# Side-chain replacements in an antibody Fv against a DUF2007 protein

The target was a DUF2007 domain-containing protein from Flavobacterium.

Target sequence: MRYAISYDSVQEFVLEHDLKENNIIVLHPHDYDVVAAEFADENNITIYRSFQILGISVVEDTADEVKKNHISVMELAAS

Starting Fv, numbered sequentially along each chain: VH: QVQLVQSGAEVKKPGASVKVSCKASGYNFIRSSLHWVRQAPGQGLEWMGRIIVMNAYTKYAPRLQDRVTMTRDTSTSTVYMELSSLRSEDTAVYYCARGTFLTGLDYWGQGTTVTVSS VL: DVVMTQSPLSLPVTLGQPASISCKSSQSLLDGYGDNLLHWFQQRPGQSPRRLIYKASTRDSGVPDRFSGSGSGTDFTLKISRVEAEDVGVYYCMQSFDPLRTFGQGTRLEIK

Structure prediction before any mutation:
């Protein structure tokens, strides 16, 4: 199934949901790979650890909790 | 209240370029995305592309990708659409509109008529 | 590209009667959160388009409740329960599931 998750759509997700620096986007490993590759290509860089989209950290789900075509958001505790 | 106010009508010759502006007010311009949609006389709507204001990231319709450029000026809350190598079939009303994948295009500008004639 | 197909393309309607417009997409527009990324716009003669319905069924602020949207996946419908003279215009569906947005061809609603 074609999914909505891409570098483009994650950017709009950040804007639509008004995500801030205390938020972290968590993606299924397949979606993470797609987004990371598109981000790297668009910005002409190599990703080696992590990256940010519009100031929001994007991480890979390693706990098998995030499905394909889903965006999960974590919130860091505010001080 | 959200407003999108576009620049005035243009008359161009084939081969020229046109640059249309869209000034936004009444909302957080930086955290928005703006689209350009055109409509040839008597025809339907054609999506041209979108710019994400914060980082200037663009996505263009493949048919127009080699001729369209979208930019923004954050100091004036304005986005621009430039279409080069104009042809008579580029004669249309050009609209800017705001929105994300969830909202569609929730606010529209008044439209800018561009006429390309030899 | 996601192809959006509207029918009918021309819709003459008697005042006070219902109207129904179909929009079909070449692929599912249902995202992973259960939202259908399909939107409806109205363009009155001589005016800019205006959003009527977003996410298939959510009516925009200020849109009369005689307008309703329904459908999921690939098949969507815009209904007007009782057509009024002010409803004359062209109606468009648009998908936003793909970053490359695409519109249907438009349906011209006219009063018989």
């Amino acid at each position: 199934m074609r999914y909505a998750i891409s570098y483009d759509s994650v950017q709009e997700f950040v804007l639509e949901h008004d995500l801030k620096e205390n938020n972290i986007i968590v993606l299924h490993p397949h979606d993470y790979d797609v987004v990371a590759a598109e981000f790297a290509d668009e910005n002409n860089i190599t990703i080696y650890r992590s990256f940010q989209i519009l100031g929001i950290s994007v991480v890979e789900d390693t706990a098998d909790e995030v499905k394909k075509n889903h965006i999960s958001v974590m919130e860091l505790a505010a001080s | 209240q959200v407003q999108l106010v576009q620049s005035g009508a243009e008359v161009k010759k084939p081969g020229a370029s046109v640059k249309v502006s869209c000034k936004a007010s009444g909302y957080n311009f930086i955290r928005s995305s703006l689209h350009w949609v055109r409509q040839a006389p008597g025809q339907g709507l054609e999506w041209m592309g979108r710019i994400i204001v914060m980082n200037a990231y663009t996505k263009y319709a493949p048919r127009l990708q080699d001729r369209v450029t979208m930019t923004r000026d954050t100091s004036t809350s304005t986005v621009y659409m430039e279409l080069s190598s104009l042809r008579s079939e580029d004669t249309a009303v050009y609209y800017c509109a705001r929105g994300t994948f969830l909202t569609g295009l929730d606010y529209w500008g008044q439209g800018t008529t561009v006429t390309v004639s030899s | 590209d996601v192809v959006m197909t509207q029918s009918p393309l021309s819709l003459p309607v008697t005042l006070g009667q219902p109207a129904s417009i179909s929009c079909k997409s070449s692929q599912s527009l249902l995202d992973g959160y259960g939202d259908n990324l399909l939107h409806w716009f109205q363009q009155r003669p001589g005016q800019s388009p205006r959003r009527l319905i977003y996410k298939a069924s959510t009516r925009d602020s200020g849109v009369p409740d005689r307008f309703s949207g329904s459908g999921s996946g690939t098949d969507f419908t815009l209904k007007i329960s009782r057509v009024e003279a002010e409803d004359v215009g062209v109606y468009y569906c648009m998908q936003s599931f793909d970053p490359l947005r695409t519109f249907g061809q438009g349906t011209r609603l006219e009063i018989k």

All structures and effects on binding described here were computed predictions, not measurements.

## Design 1

The replacements were asparagine in place of VH Arg50, tryptophan in place of VL Phe97 and leucine in place of VL Arg101. Predicted binding was weaker, so the starting Fv remained the working design. Both arginines had formed salt bridges with target Glu12, and VH Arg50 also with target Asp8. Losing these charge pairs probably outweighed the tryptophan's new hydrogen bond to the target Arg2 backbone and a new bridge from VH Lys59 to target Asp8.

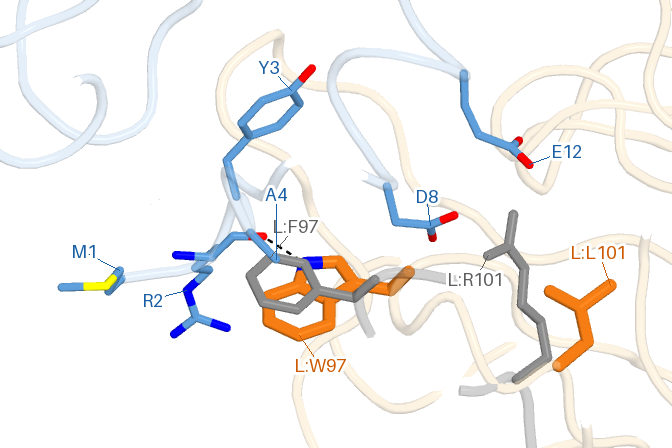
VL Phe97 and Arg101 (gray) are replaced by tryptophan and leucine (orange) near target Arg2, Tyr3 and Glu12 (blue). Dashes in these pictures mark polar contacts in a single prediction; the discussion ignores those that don't recur across predictions.

## Design 2

With leucine in place of VH Thr100, serine in place of VH Thr103 and methionine in place of VL Pro99, the Fv was predicted to bind more tightly and became the working design. VH Leu100 gave up threonine's hydrogen bond to target Glu16 but lay against target Glu12, Leu15 and Glu16, while the backbone of VH Phe101 and Leu102 gained hydrogen bonds to that same Glu16. Leucine plausibly suited the nonpolar surface of a leucine flanked by glutamate stems. The other replacements left their contacts unchanged, though they may have contributed.

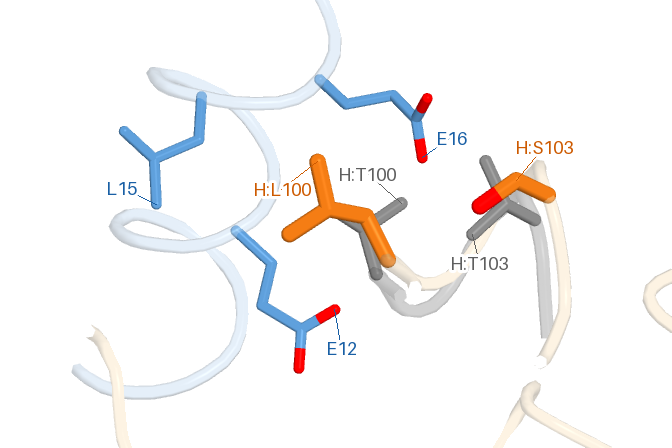
Leucine and serine replace VH Thr100 and Thr103 beside target Glu12, Leu15 and Glu16.

## Design 3

Asparagine in place of VH Arg31, arginine in place of VH Tyr57 and serine in place of VH Leu102 were together predicted to be very harmful. No reliable complex emerged, leaving only the old contacts as clues. VH Arg31 had paired with target Asp18, VH Tyr57 had covered target Tyr7, Asp8, Gln11 and Glu42, and VH Leu102 had rested on target Glu16.

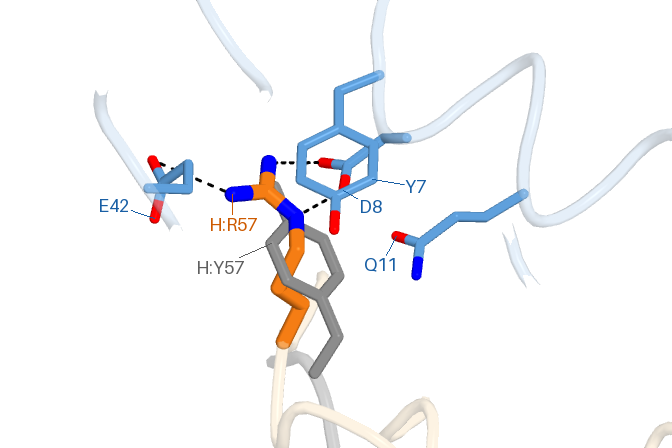
Arginine replaces VH Tyr57, shown with target Tyr7, Asp8, Gln11 and Glu42.

## Design 4

This design carried tryptophan in place of VH Tyr57, leucine in place of VL Phe97 and arginine in place of VL Asp98. Predicted binding was much weaker, and the Fv's placement was uncertain. VL Asp98 had lacked a stable partner. Tryptophan may have been too bulky for the tyrosine's site, or leucine a poor substitute for the ring against target Arg2 and Tyr3.

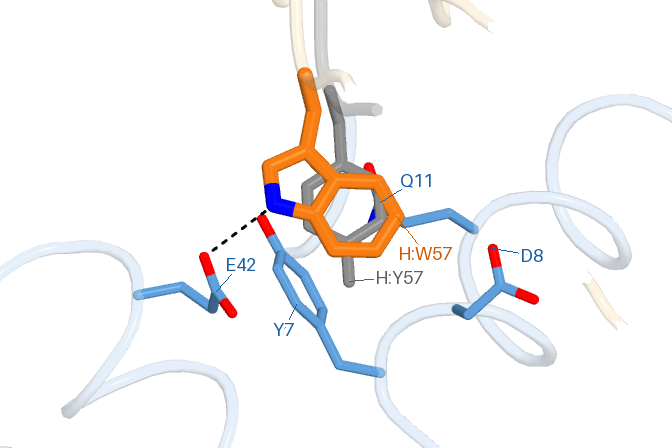
Tryptophan replaces VH Tyr57, shown with target Tyr7, Asp8, Gln11 and Glu42.

## Design 5

Phenylalanine in place of VH Tyr57, tyrosine in place of VH Leu100 and aspartate in place of VL Tyr33 made predicted binding much weaker. Lacking the hydroxyl, VH Phe57 lost target Asp8 and Gln11. VH Tyr100 lost target Glu12, and neighbouring VH Phe101 lost its hold on target Phe13 and Glu16, suggesting that the larger residue disturbed the loop. VL Asp33 hydrogen-bonded to target His70, but the tyrosine's bond to the target Ile71 backbone was gone.

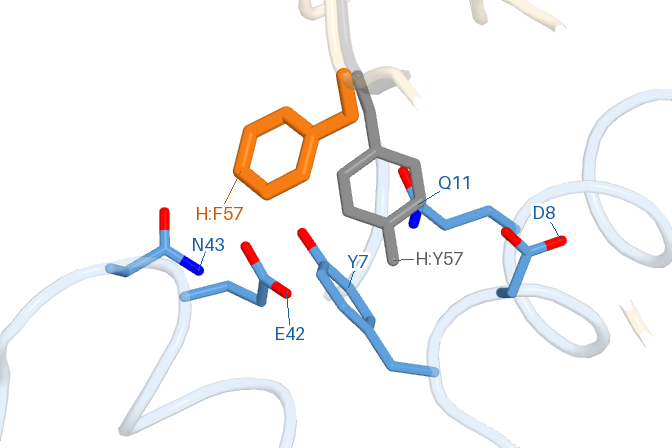
Phenylalanine replaces VH Tyr57 near target Tyr7, Asp8, Gln11 and Glu42.

## Design 6

Given leucine in place of VH Met54, tyrosine in place of VH Lys59 and asparagine in place of VH Phe101, the Fv was predicted to bind far more weakly. It found no dependable orientation. VH Met54 had touched target Leu54, and VH Phe101 target Glu12 and Phe13, whereas the lysine had only grazed target Asp8. Putting a polar amide where a ring had packed was one possible cause.

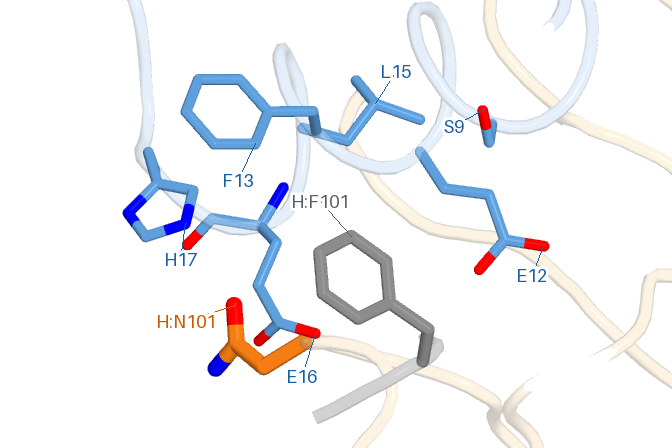
Asparagine replaces VH Phe101, overlaid on the earlier pose near target Glu12, Phe13 and Glu16.

## Design 7

Tyrosine in place of VH Arg50, lysine in place of VH Ser103 and tyrosine in place of VL Met99 were jointly predicted to be harmful. VH Tyr50 offered a hydrogen bond to target Asp8 where arginine had made salt bridges to both Asp8 and Glu12. Contacts at the other replaced positions were unchanged, which again pointed to a need for positive charge opposite these acids.

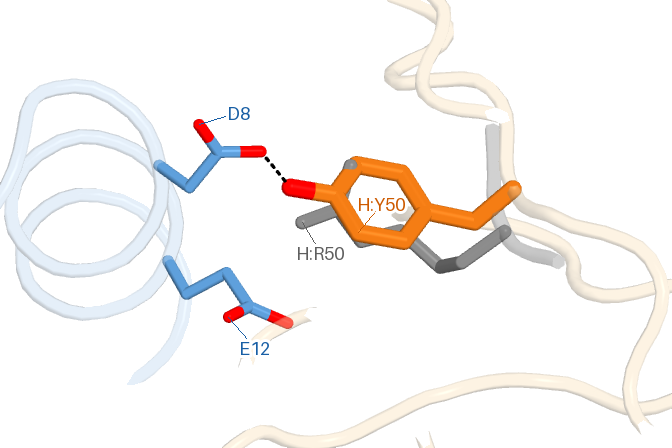
Tyrosine replaces VH Arg50 opposite target Asp8 and Glu12.

## Design 8

The Fv received serine in place of VH Leu100, glycine in place of VH Ser103 and proline in place of VL Gln27. It was predicted to bind more weakly. The small VH Ser100 scarcely reached target Glu16, and VH Phe101 lost its contacts with target Glu12 and Phe13. The other replaced residues had been peripheral, so the leucine may have helped to seat the loop.

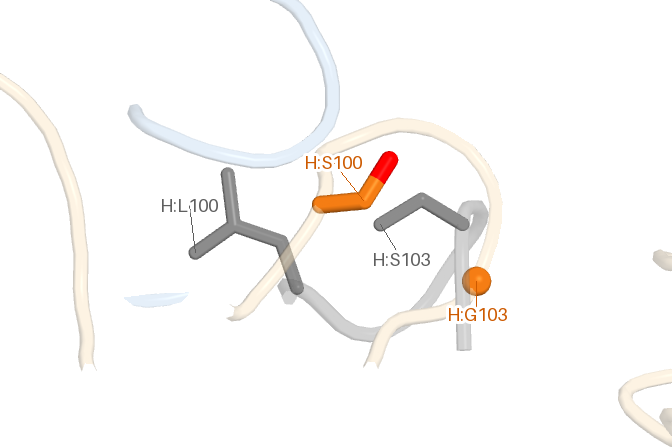
Serine and glycine replace VH Leu100 and Ser103, with the old binder overlaid on the new pose and no target residue near enough to draw.

## Design 9

Glutamate in place of VH Lys59, asparagine in place of VH Ser103 and leucine in place of VL Phe97 gave far weaker predicted binding. The modelled complex was too uncertain to interpret. The glutamate might have repelled nearby target Asp8, and the leucine removed the ring that had lain against target Arg2 and Tyr3.

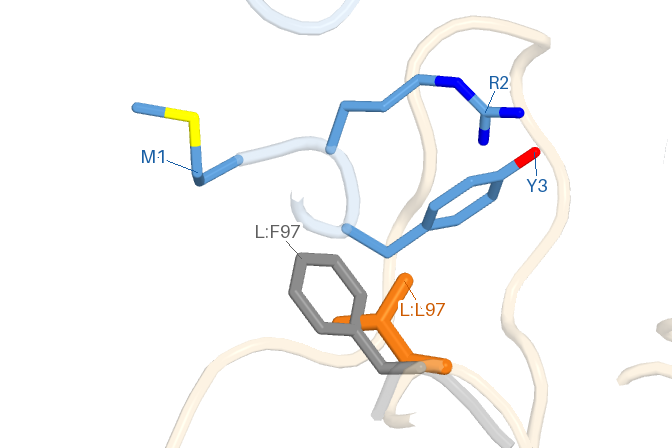
Leucine replaces VL Phe97, shown with target Met1, Arg2 and Tyr3.

## Design 10

The replacements were alanine in place of VH Ser33, isoleucine in place of VH Phe101 and alanine in place of VL Gly32. Predicted binding was much stronger, and this became the working design. VH Ile101 kept the backbone hydrogen bonds to target Glu12 and Glu16 but no longer reached Phe13. VL Ala32 traded a backbone hydrogen bond for packing against target His70, VL Met99 gained contact with target Glu12, and VH position 33 still had no lasting partner. These modest shifts did not explain so large a gain.

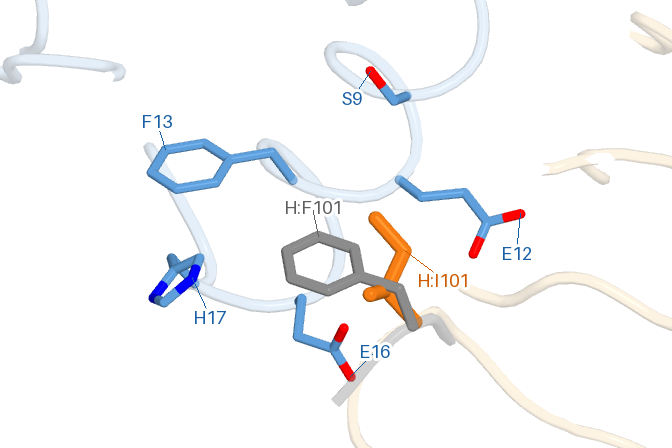
Isoleucine replaces VH Phe101 near target Glu12, Phe13 and Glu16.

## Design 11

With phenylalanine in place of VH Asn55, methionine in place of VH Ile101 and leucine in place of VL Phe97, the Fv was predicted to bind much more weakly. VH Phe55 could not keep asparagine's hydrogen bond to target Gln11, VL Leu97 lost target Arg2, and VH Tyr57 lost target Asp8 and Glu42. These losses apparently outweighed gains such as the methionine's reach to target Tyr3 and Ser9.

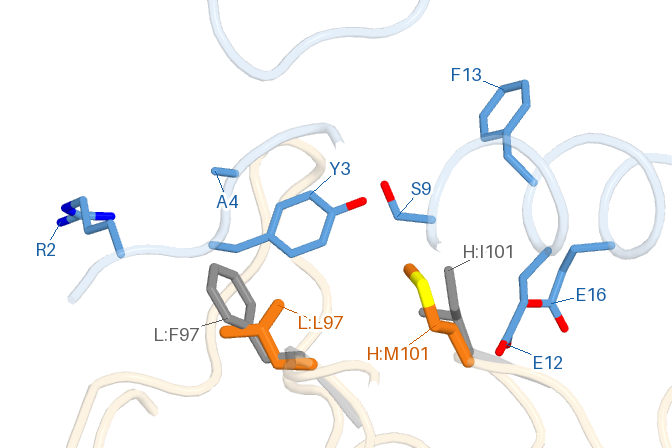
Methionine replaces VH Ile101 and leucine replaces VL Phe97 near target Arg2, Tyr3, Ser9 and Glu12.

## Design 12

Leucine in place of VH Ile30, proline in place of VH Asn55 and aspartate in place of VL Tyr33 were predicted to be harmful as a set. VH position 30 stayed off the interface. The proline forfeited the hydrogen bond to target Gln11, and adjacent VH Met54 left target Leu54. The short aspartate reproduced neither the tyrosine's packing against target Phe13 nor its bond to the target Ile71 backbone.

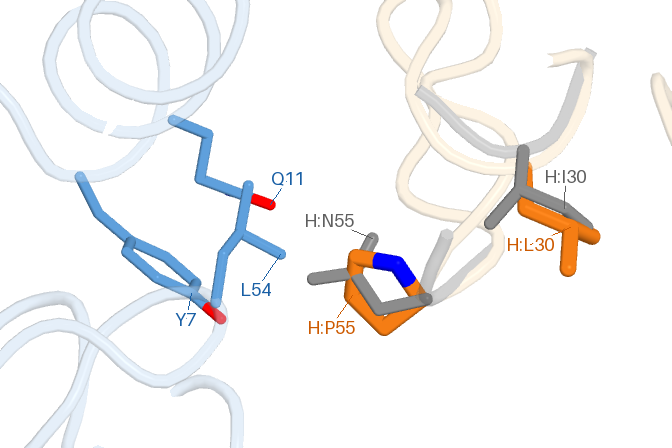
Proline and leucine replace VH Asn55 and Ile30, shown with target Tyr7, Gln11 and Leu54.

## Design 13

This design had isoleucine in place of VH Met54, serine in place of VH Asn55 and proline in place of VH Gly99. Predicted binding was far weaker, with no trustworthy arrangement of the partners. The methionine and asparagine had both contacted target Leu54, and their replacements may have fallen short. Rigid proline could also have distorted the loop leading to VH Leu100.

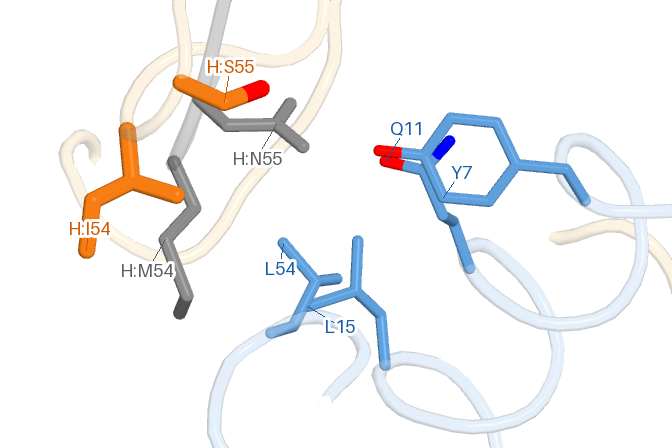
Serine and isoleucine replace VH Asn55 and Met54, overlaid on the earlier pose near target Gln11 and Leu54.

## Design 14

Leucine in place of VH Ile30, proline in place of VH Ser103 and aspartate in place of VL Tyr33 weakened predicted binding greatly. VH Leu30 made no stable contact, and VL Asp33 again lost target Phe13 and Ile71. VH Leu100 slipped from target Glu12, and the backbone bonds from VH Ile101 and Leu102 to target Glu16 disappeared, perhaps because proline reshaped their loop.

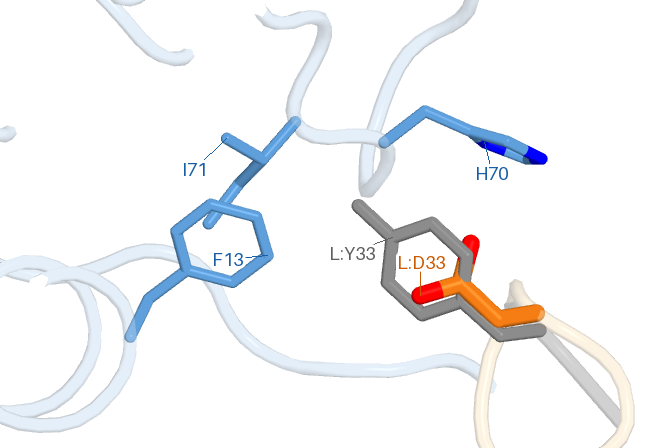
Aspartate replaces VL Tyr33 near target Phe13, His70 and Ile71.

## Design 15

Tyrosine in place of VH Leu102, arginine in place of VH Ser103 and valine in place of VL Leu30 were predicted to be harmless but no improvement, and were not kept. The tyrosine preserved leucine's backbone bond and packing with target Glu16, while VL position 30 remained out of steady contact. VH Arg103 added a salt bridge to target Glu16, possibly offset by the cost of stripping water from the charges.

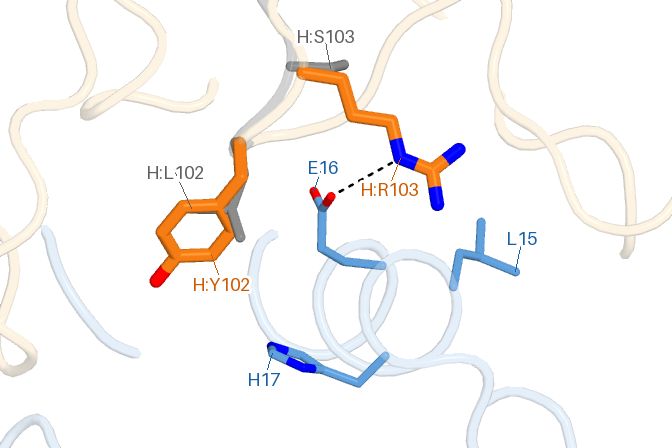
Tyrosine and arginine replace VH Leu102 and Ser103 near target Leu15, Glu16 and His17.

## What the predictions favored

Design 10 was the best overall, with far stronger predicted binding than the start. It carried VH Ala33, Leu100, Ile101 and Ser103, and VL Ala32 and Met99.

Final Fv: VH: QVQLVQSGAEVKKPGASVKVSCKASGYNFIRSALHWVRQAPGQGLEWMGRIIVMNAYTKYAPRLQDRVTMTRDTSTSTVYMELSSLRSEDTAVYYCARGLILSGLDYWGQGTTVTVSS VL: DVVMTQSPLSLPVTLGQPASISCKSSQSLLDAYGDNLLHWFQQRPGQSPRRLIYKASTRDSGVPDRFSGSGSGTDFTLKISRVEAEDVGVYYCMQSFDMLRTFGQGTRLEIK

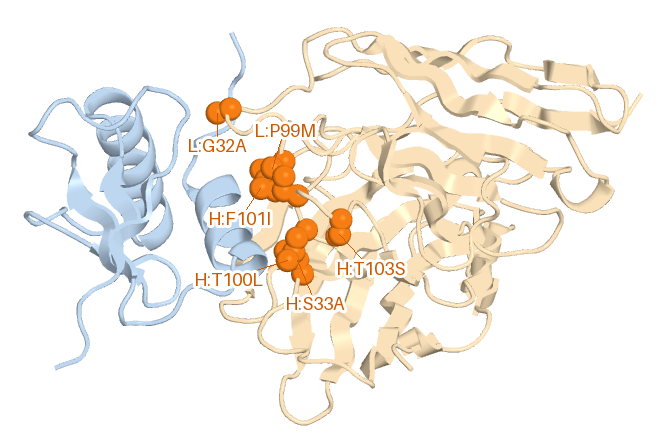
The final complex shows the target in pale blue and the Fv in pale orange, with side chains changed from the start as orange spheres.

Because replacements came in groups, preferences at single positions were inferences. Along the target's acidic helix, the predictions favored arginines at VH 50 and VL 101 for target Asp8 and Glu12, and at VH 31 for target Asp18. They favored aliphatic side chains at VH 100 and 101, in a loop whose backbone could hydrogen-bond to target Glu12 and Glu16. Around this core they favored aromatic rings at VH Tyr57, VL Tyr33 and VL Phe97, the amide of VH Asn55 at target Gln11, and nonpolar VH Met54 against target Leu54.

Larger residues were tolerated at VH 102 and 103 when the backbone bonds survived. The predictions disfavored designs that removed the arginines, put an acid near target Asp8, exchanged those rings for smaller side chains, or introduced proline into the VH binding loops.